The target is a bacterial spore germination immunoglobulin-like domain-containing protein from Streptosporangiales, or possibly one domain of it: MKVPAEQLAGMLHGQVVDPGAQPTHVVHRDEGWTVDVSWEVTGELVDWLAGCWQLEIIADLMGGGETRHPSPPVELTFTPGSGRYTASIPMRGQLAPGTYDLVVNLTTTTAAGTAGALGGFVVISKVTVKE

The starting binder is a nanobody: QVQLQESGGGLVQAGGSLRLSCAASGSTISNYLVGWYRQAPGKQRELVAVIFLGVTDYADSVKGRFTISRDNAKNTVYLQMDSLRPEDTAVYYCNAELRPWNYENYWGQGTQVTVSS

Predicted complex (target, then binder):
Amino acid sequence: MKVPAEQLAGMLHGQVVDPGAQPTHVVHRDEGWTVDVSWEVTGELVDWLAGCWQLEIIADLMGGGETRHPSPPVELTFTPGSGRYTASIPMRGQLAPGTYDLVVNLTTTTAAGTAGALGGFVVISKVTVKE
Amino acid sequence: QVQLQESGGGLVQAGGSLRLSCAASGSTISNYLVGWYRQAPGKQRELVAVIFLGVTDYADSVKGRFTISRDNAKNTVYLQMDSLRPEDTAVYYCNAELRPWNYENYWGQGTQVTVSS
Repeated sequence: MKVPAEQLAGMLHGQVVDPGAQPTHVVHRDEGWTVDVSWEVTGELVDWLAGCWQLEIIADLMGGGETRHPSPPVELTFTPGSGRYTASIPMRGQLAPGTYDLVVNLTTTTAAGTAGALGGFVVISKVTVKE
Repeated sequence: QVQLQESGGGLVQAGGSLRLSCAASGSTISNYLVGWYRQAPGKQRELVAVIFLGVTDYADSVKGRFTISRDNAKNTVYLQMDSLRPEDTAVYYCNAELRPWNYENYWGQGTQVTVSS
């Protein structure tokens, strides 16, 4: 969905973070690594947003299938007066060893619980999970 | 600023249970990555459990015995510790992190857990 930037605009960023809180593309399966996500919604319409964000990581194994984490997605309510959001998704033990594209998938639901119009995704390419 | 206060530690016999509380003040921590860590004398601090919203994870040494949970209305995170062993003896610390944007990292002062054989 596109609206004029002064009314509503957004950005989405994600990165894999090791147990030392350092960005990386290589993690060990059984260490405390996370996918850290930040997004921002700016503009005049921010205070009129209602509903919740739905956040999940889609792990796409090269040469294999995809899985979703967490399942069900985490839910974050809209923050009045602030358009900035963060999440740190624990991933320890969630992926078998391999090389993945991780898709940070962000959607919304309305106050009525139906699919909202806002959303986006970003891909973290070539994340290697080792033993 | 966030301040974290642990409580619920004490002396317990092996096989017993304790529930630790981490009460936060200053700001709501409902969207923070919250963890319990422990440090025994002469050892490095180690991660015990983490929670982000409803997603939890545990160190292998405590899986099946410890449960982390959150009560957002009380701005408090809990660690239920069952089937306690002498090797669980340590100071337990609560940690709350908020990343990215501006990195925030807060630690409590710790609460002693002592498990007698």

The site lies mostly on the target's strands. The binder's CDR2 covers a largely hydrophobic patch around target Ile89 and Pro90, and its Asp57 joins framework Asp60 in pairing with target Arg92. CDR3 reaches across target Asp36, Ser38 and Thr86. Numbering is sequential along each chain, not an antibody scheme. All structures and outcomes here are computed: a score for the predicted interface judges each design, and nothing is measured.

Binder Asn31, in CDR1, has no consistent contact with the target. What does N31D do?

Result: The design is far less likely to bind, by the model, which finds no reliable placement for it. No lost contact explains this, though the added negative charge may be unwelcome.

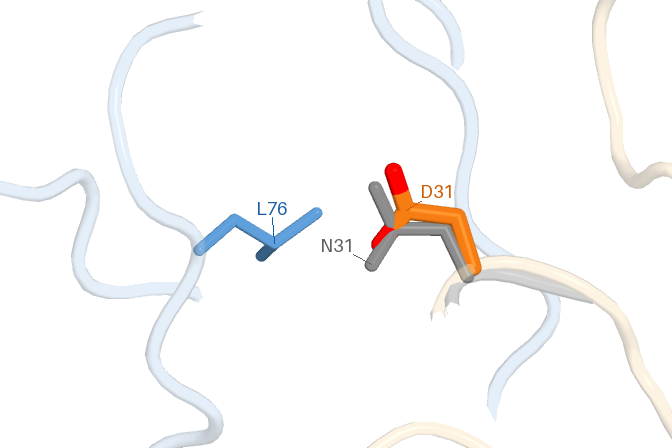
N31D is overlaid on the earlier pose near target Leu76, with the old side chain gray, the new one orange and the target blue. These views use one predicted model apiece and draw its polar contacts as dashes; the discussion ignores those that don't recur across predictions.

Binder Arg99, in CDR3, touches target Ala21, hydrogen-bonds to Thr34 and forms a salt bridge with Asp36. How does R99H compare?

Result: It is a much poorer predicted binder, with no dependable pose. Histidine is shorter and mostly neutral, so it probably cannot replace the salt bridge.

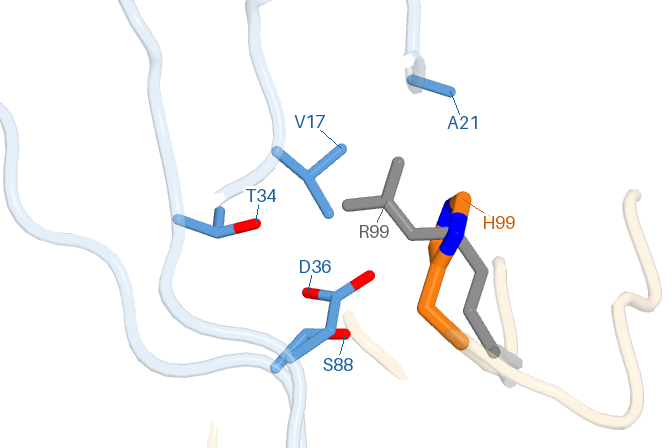
R99H is overlaid on the earlier pose beside target Ala21, Thr34 and Asp36.

Binder Tyr58, in CDR2, hydrogen-bonds through its backbone to target Arg92. What follows from Y58V?

Result: This design is far superior by the score, and Val58 is carried forward. The backbone bond persists, while binder Asp57 stops packing against Arg92 but keeps its salt bridge. The contacts do not explain the gain; perhaps valine, which favors extended backbones, steadies this segment.

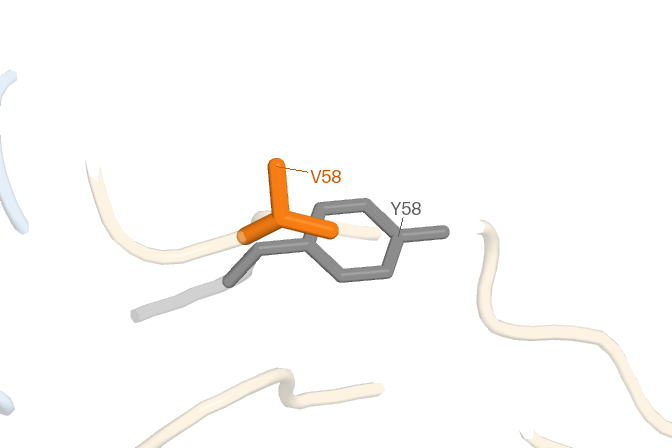
Y58V is shown with no target residue close enough to draw.

Next door, binder Ala59 only grazes target Arg92. What happens with A59D?

Result: The mutation is predicted to diminish binding relative to the best design so far, although Asp59 forms a salt bridge with Arg92. Binder Asp57 and Asp60 are already nearby, so another acid may cost more in repulsion than it earns.

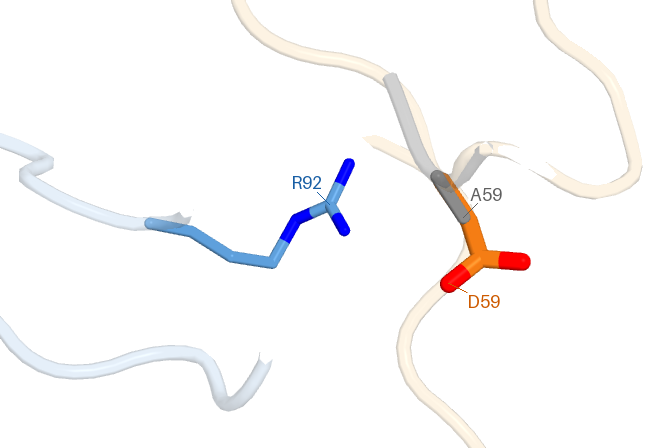
A59D is shown beside target Arg92.

Return to binder Arg99, the partner of target Asp36 and Thr34. How does R99I fare?

Result: It is far inferior by the score, and its placement is uncertain. Isoleucine offers neither charge nor side-chain hydrogen bonds, which probably leaves those polar partners unsatisfied.

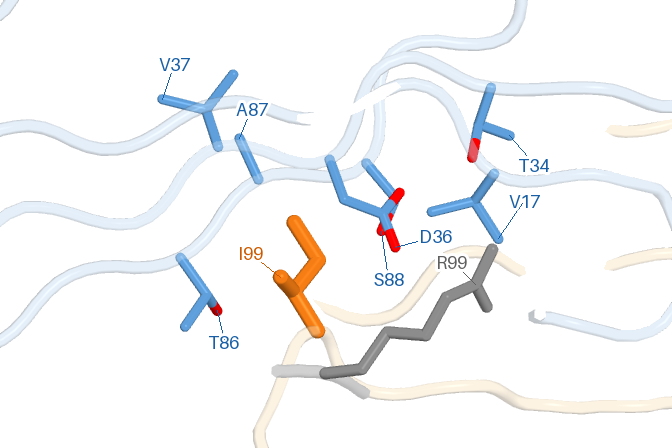
R99I is overlaid on the earlier pose near target Thr34, Asp36 and Thr86.

Binder Pro100, in CDR3, rests against target Ser38 and Thr86. What would you expect of P100Q?

Result: It is a poorer predicted binder. Glutamine touches the same residues and binder Asp57 regains its packing, but Val58 loses its backbone bond, Arg99 its packing on target Asp36, and Trp101 its packing on Thr86. Proline's rigidity may hold its loop neighbors in place.

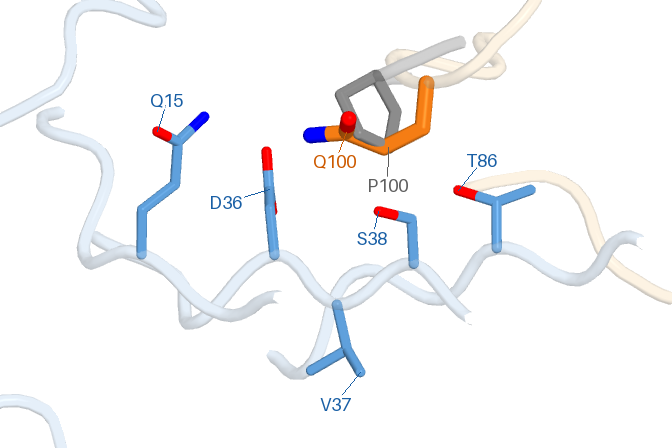
P100Q is shown with target Asp36, Ser38 and Thr86.

What if R99F puts an aromatic ring where the binder's arginine meets target Asp36 and Thr34?

Result: Predicted binding diminishes sharply, and no trustworthy pose emerges. Bulk apparently cannot substitute for a long, positively charged hydrogen-bond donor.

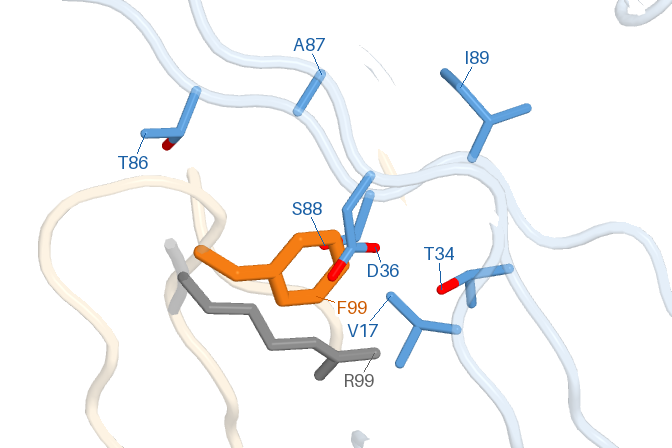
R99F is overlaid on the earlier pose near target Thr34, Asp36 and Ser88.

Binder Tyr103, in CDR3, lies against Ala21 in a target loop. Where does Y103T lead?

Result: The design is much less likely to bind, by the model, and cannot be placed with confidence. Threonine may be too short to reach Ala21, or the ring may help support CDR3 itself.

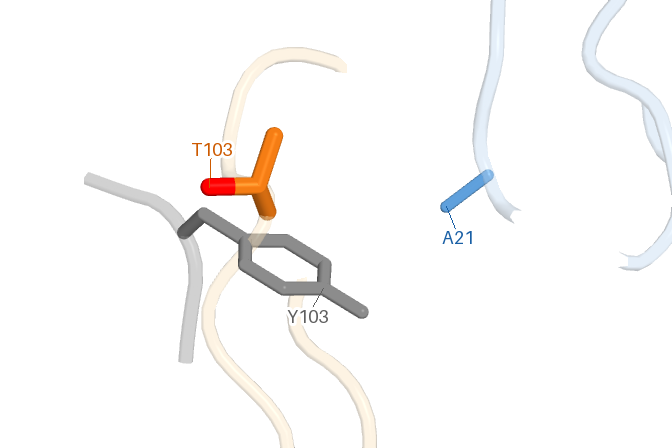
Y103T is overlaid on the earlier pose beside target Ala21.

Binder Leu98, also in CDR3, just brushes target Thr86. What does L98V change?

Result: The design is inferior by the score. Valine still brushes Thr86 and binder Asp57 regains its packing on target Arg92, but Tyr103 loses its contact with target Ala21. Leucine may matter through the shape it gives the loop.

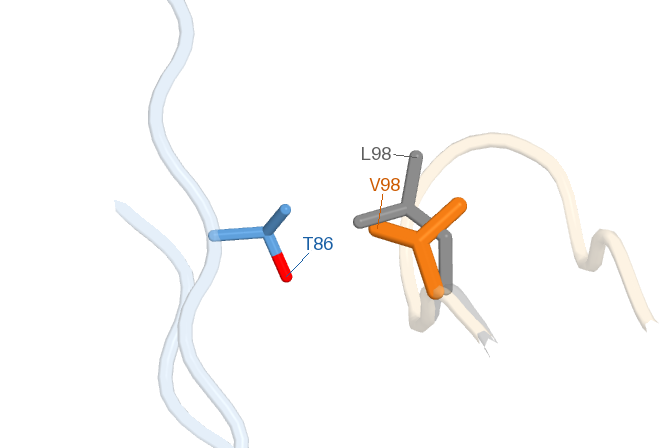
L98V is shown next to target Thr86.

And L98E, which brings a charge to that same light contact with target Thr86?

Result: This is a far poorer predicted binder. The light contact remains, but binder Trp101 no longer lies against target Glu40. Both replacements disturb another CDR3 residue, suggesting a structural role for leucine, and an acid may also be unwelcome near the target's acidic residues.

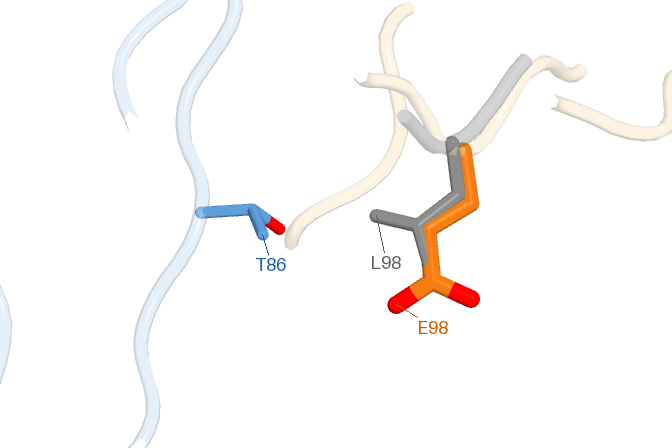
L98E is shown next to target Thr86.

Binder Glu97, in CDR3, makes only glancing contact with target Ala21. How does E97T turn out?

Result: It is predicted to boost binding, and Thr97 joins Val58 in the best design so far. Threonine has no steady target contact, and binder Pro100 loses its packing on target Thr86, so the contacts offer no clear reason. Removing a negative charge from a loop that faces target Asp36 and Glu40 may help.

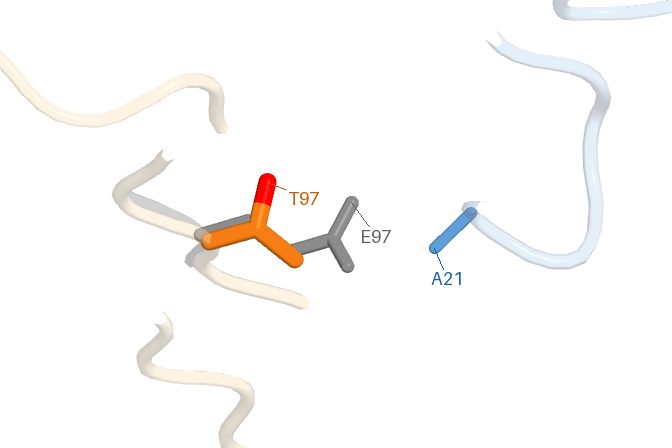
E97T is shown with target Ala21.

Back in CDR2, binder Asp57 forms a salt bridge with target Arg92. What is the effect of D57Q?

Result: The design is far inferior by the score and lacks a reliable pose. Glutamine can hydrogen-bond but is neutral, which suggests that the charge matters.

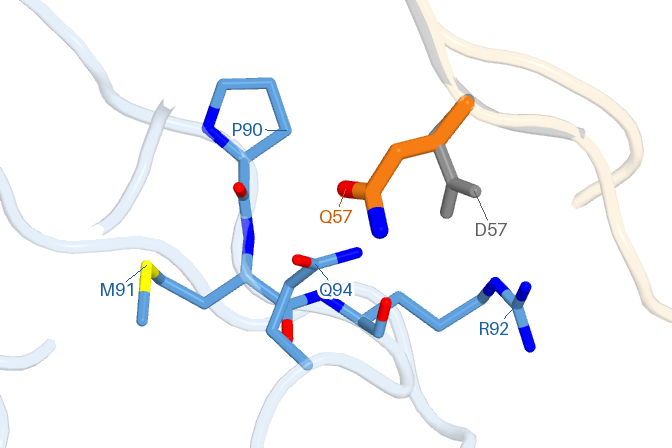
D57Q is overlaid on the earlier pose near target Pro90 and Arg92.

Binder Pro100 now rests on target Ser38 alone. What comes of P100A?

Result: Binding is much less likely, by the model. Alanine touches both Ser38 and Thr86, yet binder Arg99 loses a backbone hydrogen bond to Thr86. As with glutamine, a more flexible backbone seems to cost neighboring interactions.

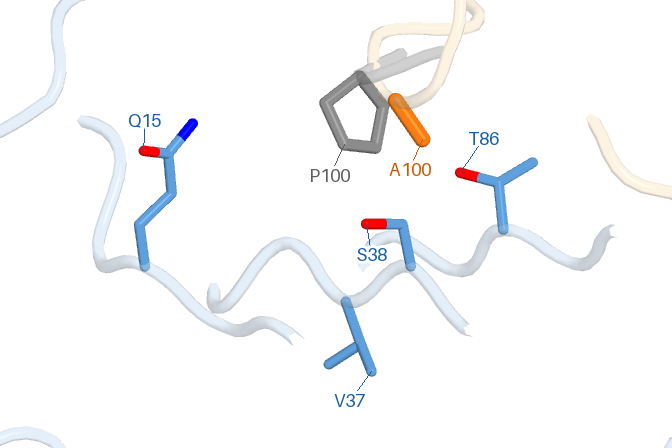
P100A is shown with target Val37, Ser38 and Thr86.

Binder Leu33, in CDR1, sits against target Ser88. How does the interface respond to L33Y?

Result: The mutation is predicted to diminish binding greatly, leaving the pose in doubt. The larger ring may not fit where leucine meets the strand.

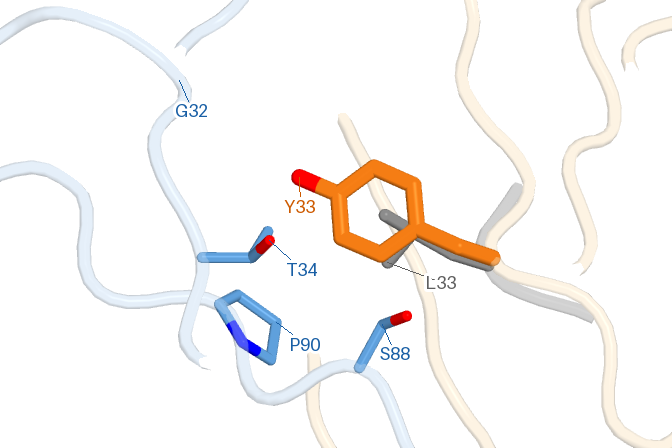
L33Y is shown with target Thr34, Ser88 and Pro90.

Binder Phe52, in CDR2, lies along target Ala87, Ser88, Ile89 and Pro90. What about F52D?

Result: It is a much poorer predicted binder, with no convincing placement. A small, charged side chain probably cannot cover this mostly nonpolar stretch and is costly to bury.

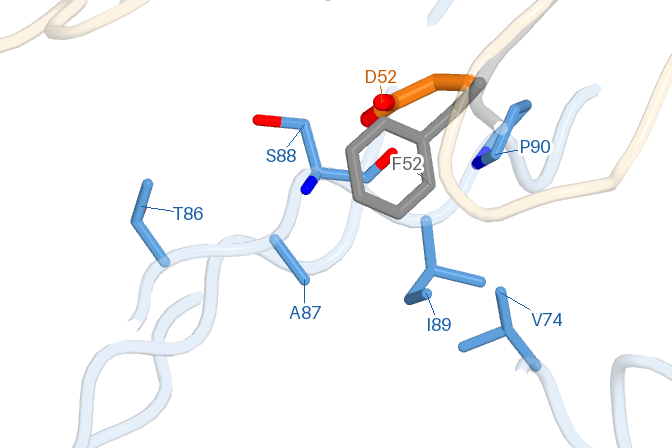
F52D is overlaid on the earlier pose along target Ala87, Ser88, Ile89 and Pro90.

Suppose D57I replaces the binder aspartate paired with target Arg92 by a hydrophobic residue. What then?

Result: The design is far less likely to bind, by the model, and its pose is unresolved. Any packing that isoleucine offers apparently fails to repay the lost salt bridge.

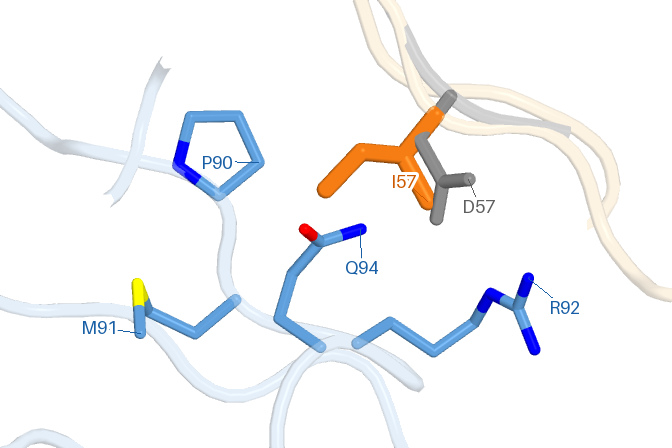
D57I is overlaid on the earlier pose near target Pro90, Met91 and Arg92.

How does D57S do, with a small polar residue in place of that same partner of target Arg92?

Result: It is far inferior by the score, again without a dependable pose. Glutamine, isoleucine and serine differ in size and polarity but all lack the negative charge, making its loss the likeliest cause.

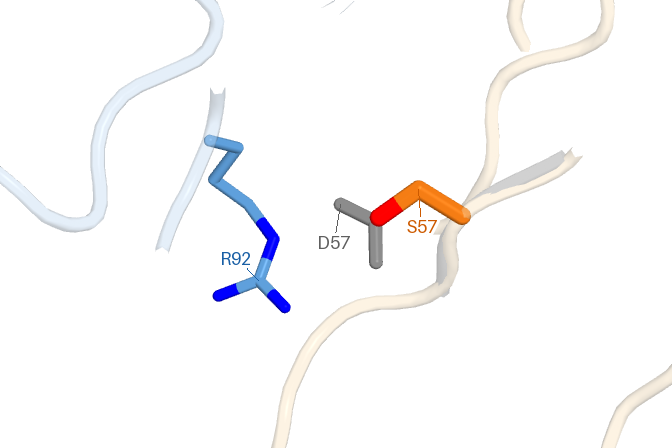
D57S is overlaid on the earlier pose beside target Arg92.

Binder Val55, in CDR2, nestles among target Pro70, Val74 and Pro90. What does V55I bring?

Result: The design is about equal by the score, so valine stays. Isoleucine keeps both prolines and trades Val74 for Ile89, suggesting that this patch accepts either branched hydrophobic residue.

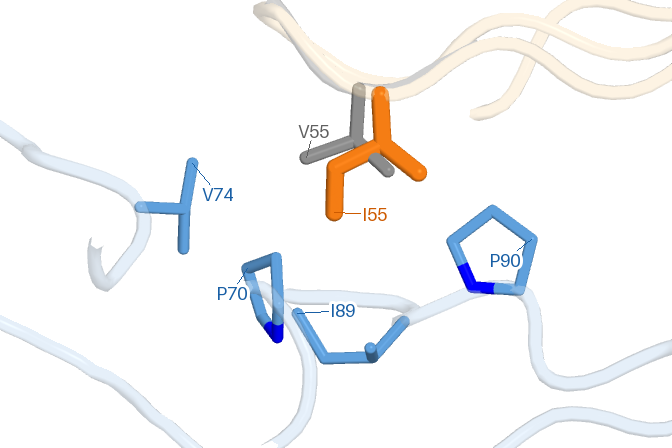
V55I is shown among target Pro70, Val74, Ile89 and Pro90.

The best design overall carries Y58V and E97T. It is a far better predicted binder than the start, with a moderately confident modelled interface. Its sequence is: QVQLQESGGGLVQAGGSLRLSCAASGSTISNYLVGWYRQAPGKQRELVAVIFLGVTDVADSVKGRFTISRDNAKNTVYLQMDSLRPEDTAVYYCNATLRPWNYENYWGQGTQVTVSS

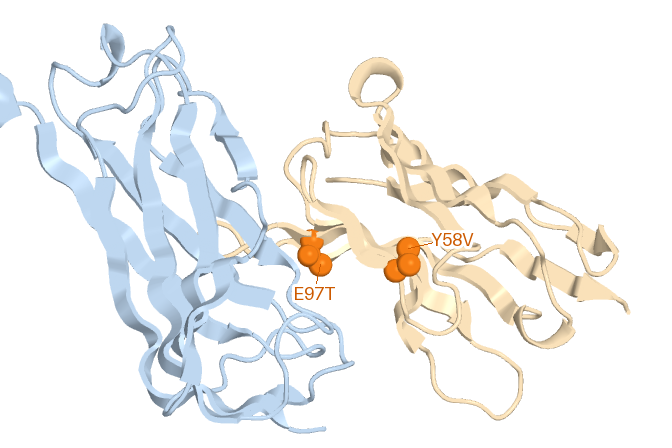
The final complex is shown with the target pale blue, the binder pale orange and the Y58V and E97T side chains as orange spheres.

The predictions favor a binder with two charged anchors: aspartate at 57 for target Arg92, and arginine at 99 for target Asp36 and Thr34. Between them they favor hydrophobic cover, with Phe52 along target residues 87 to 90, Leu33 on Ser88, and valine or isoleucine at 55. In CDR3 they favor keeping Leu98, the rigid Pro100 and the aromatic Tyr103. Binder Trp101 spreads over target Ser38, Glu40, Arg84 and Thr86, though no mutation tests it.

At the margins, the model prefers valine to tyrosine at binder position 58 and threonine to glutamate at 97. It disfavors neutralizing either anchor, replacing the proline, putting tyrosine at 33, and adding acids at 31, 52, 59 or 98, even where one makes a new salt bridge.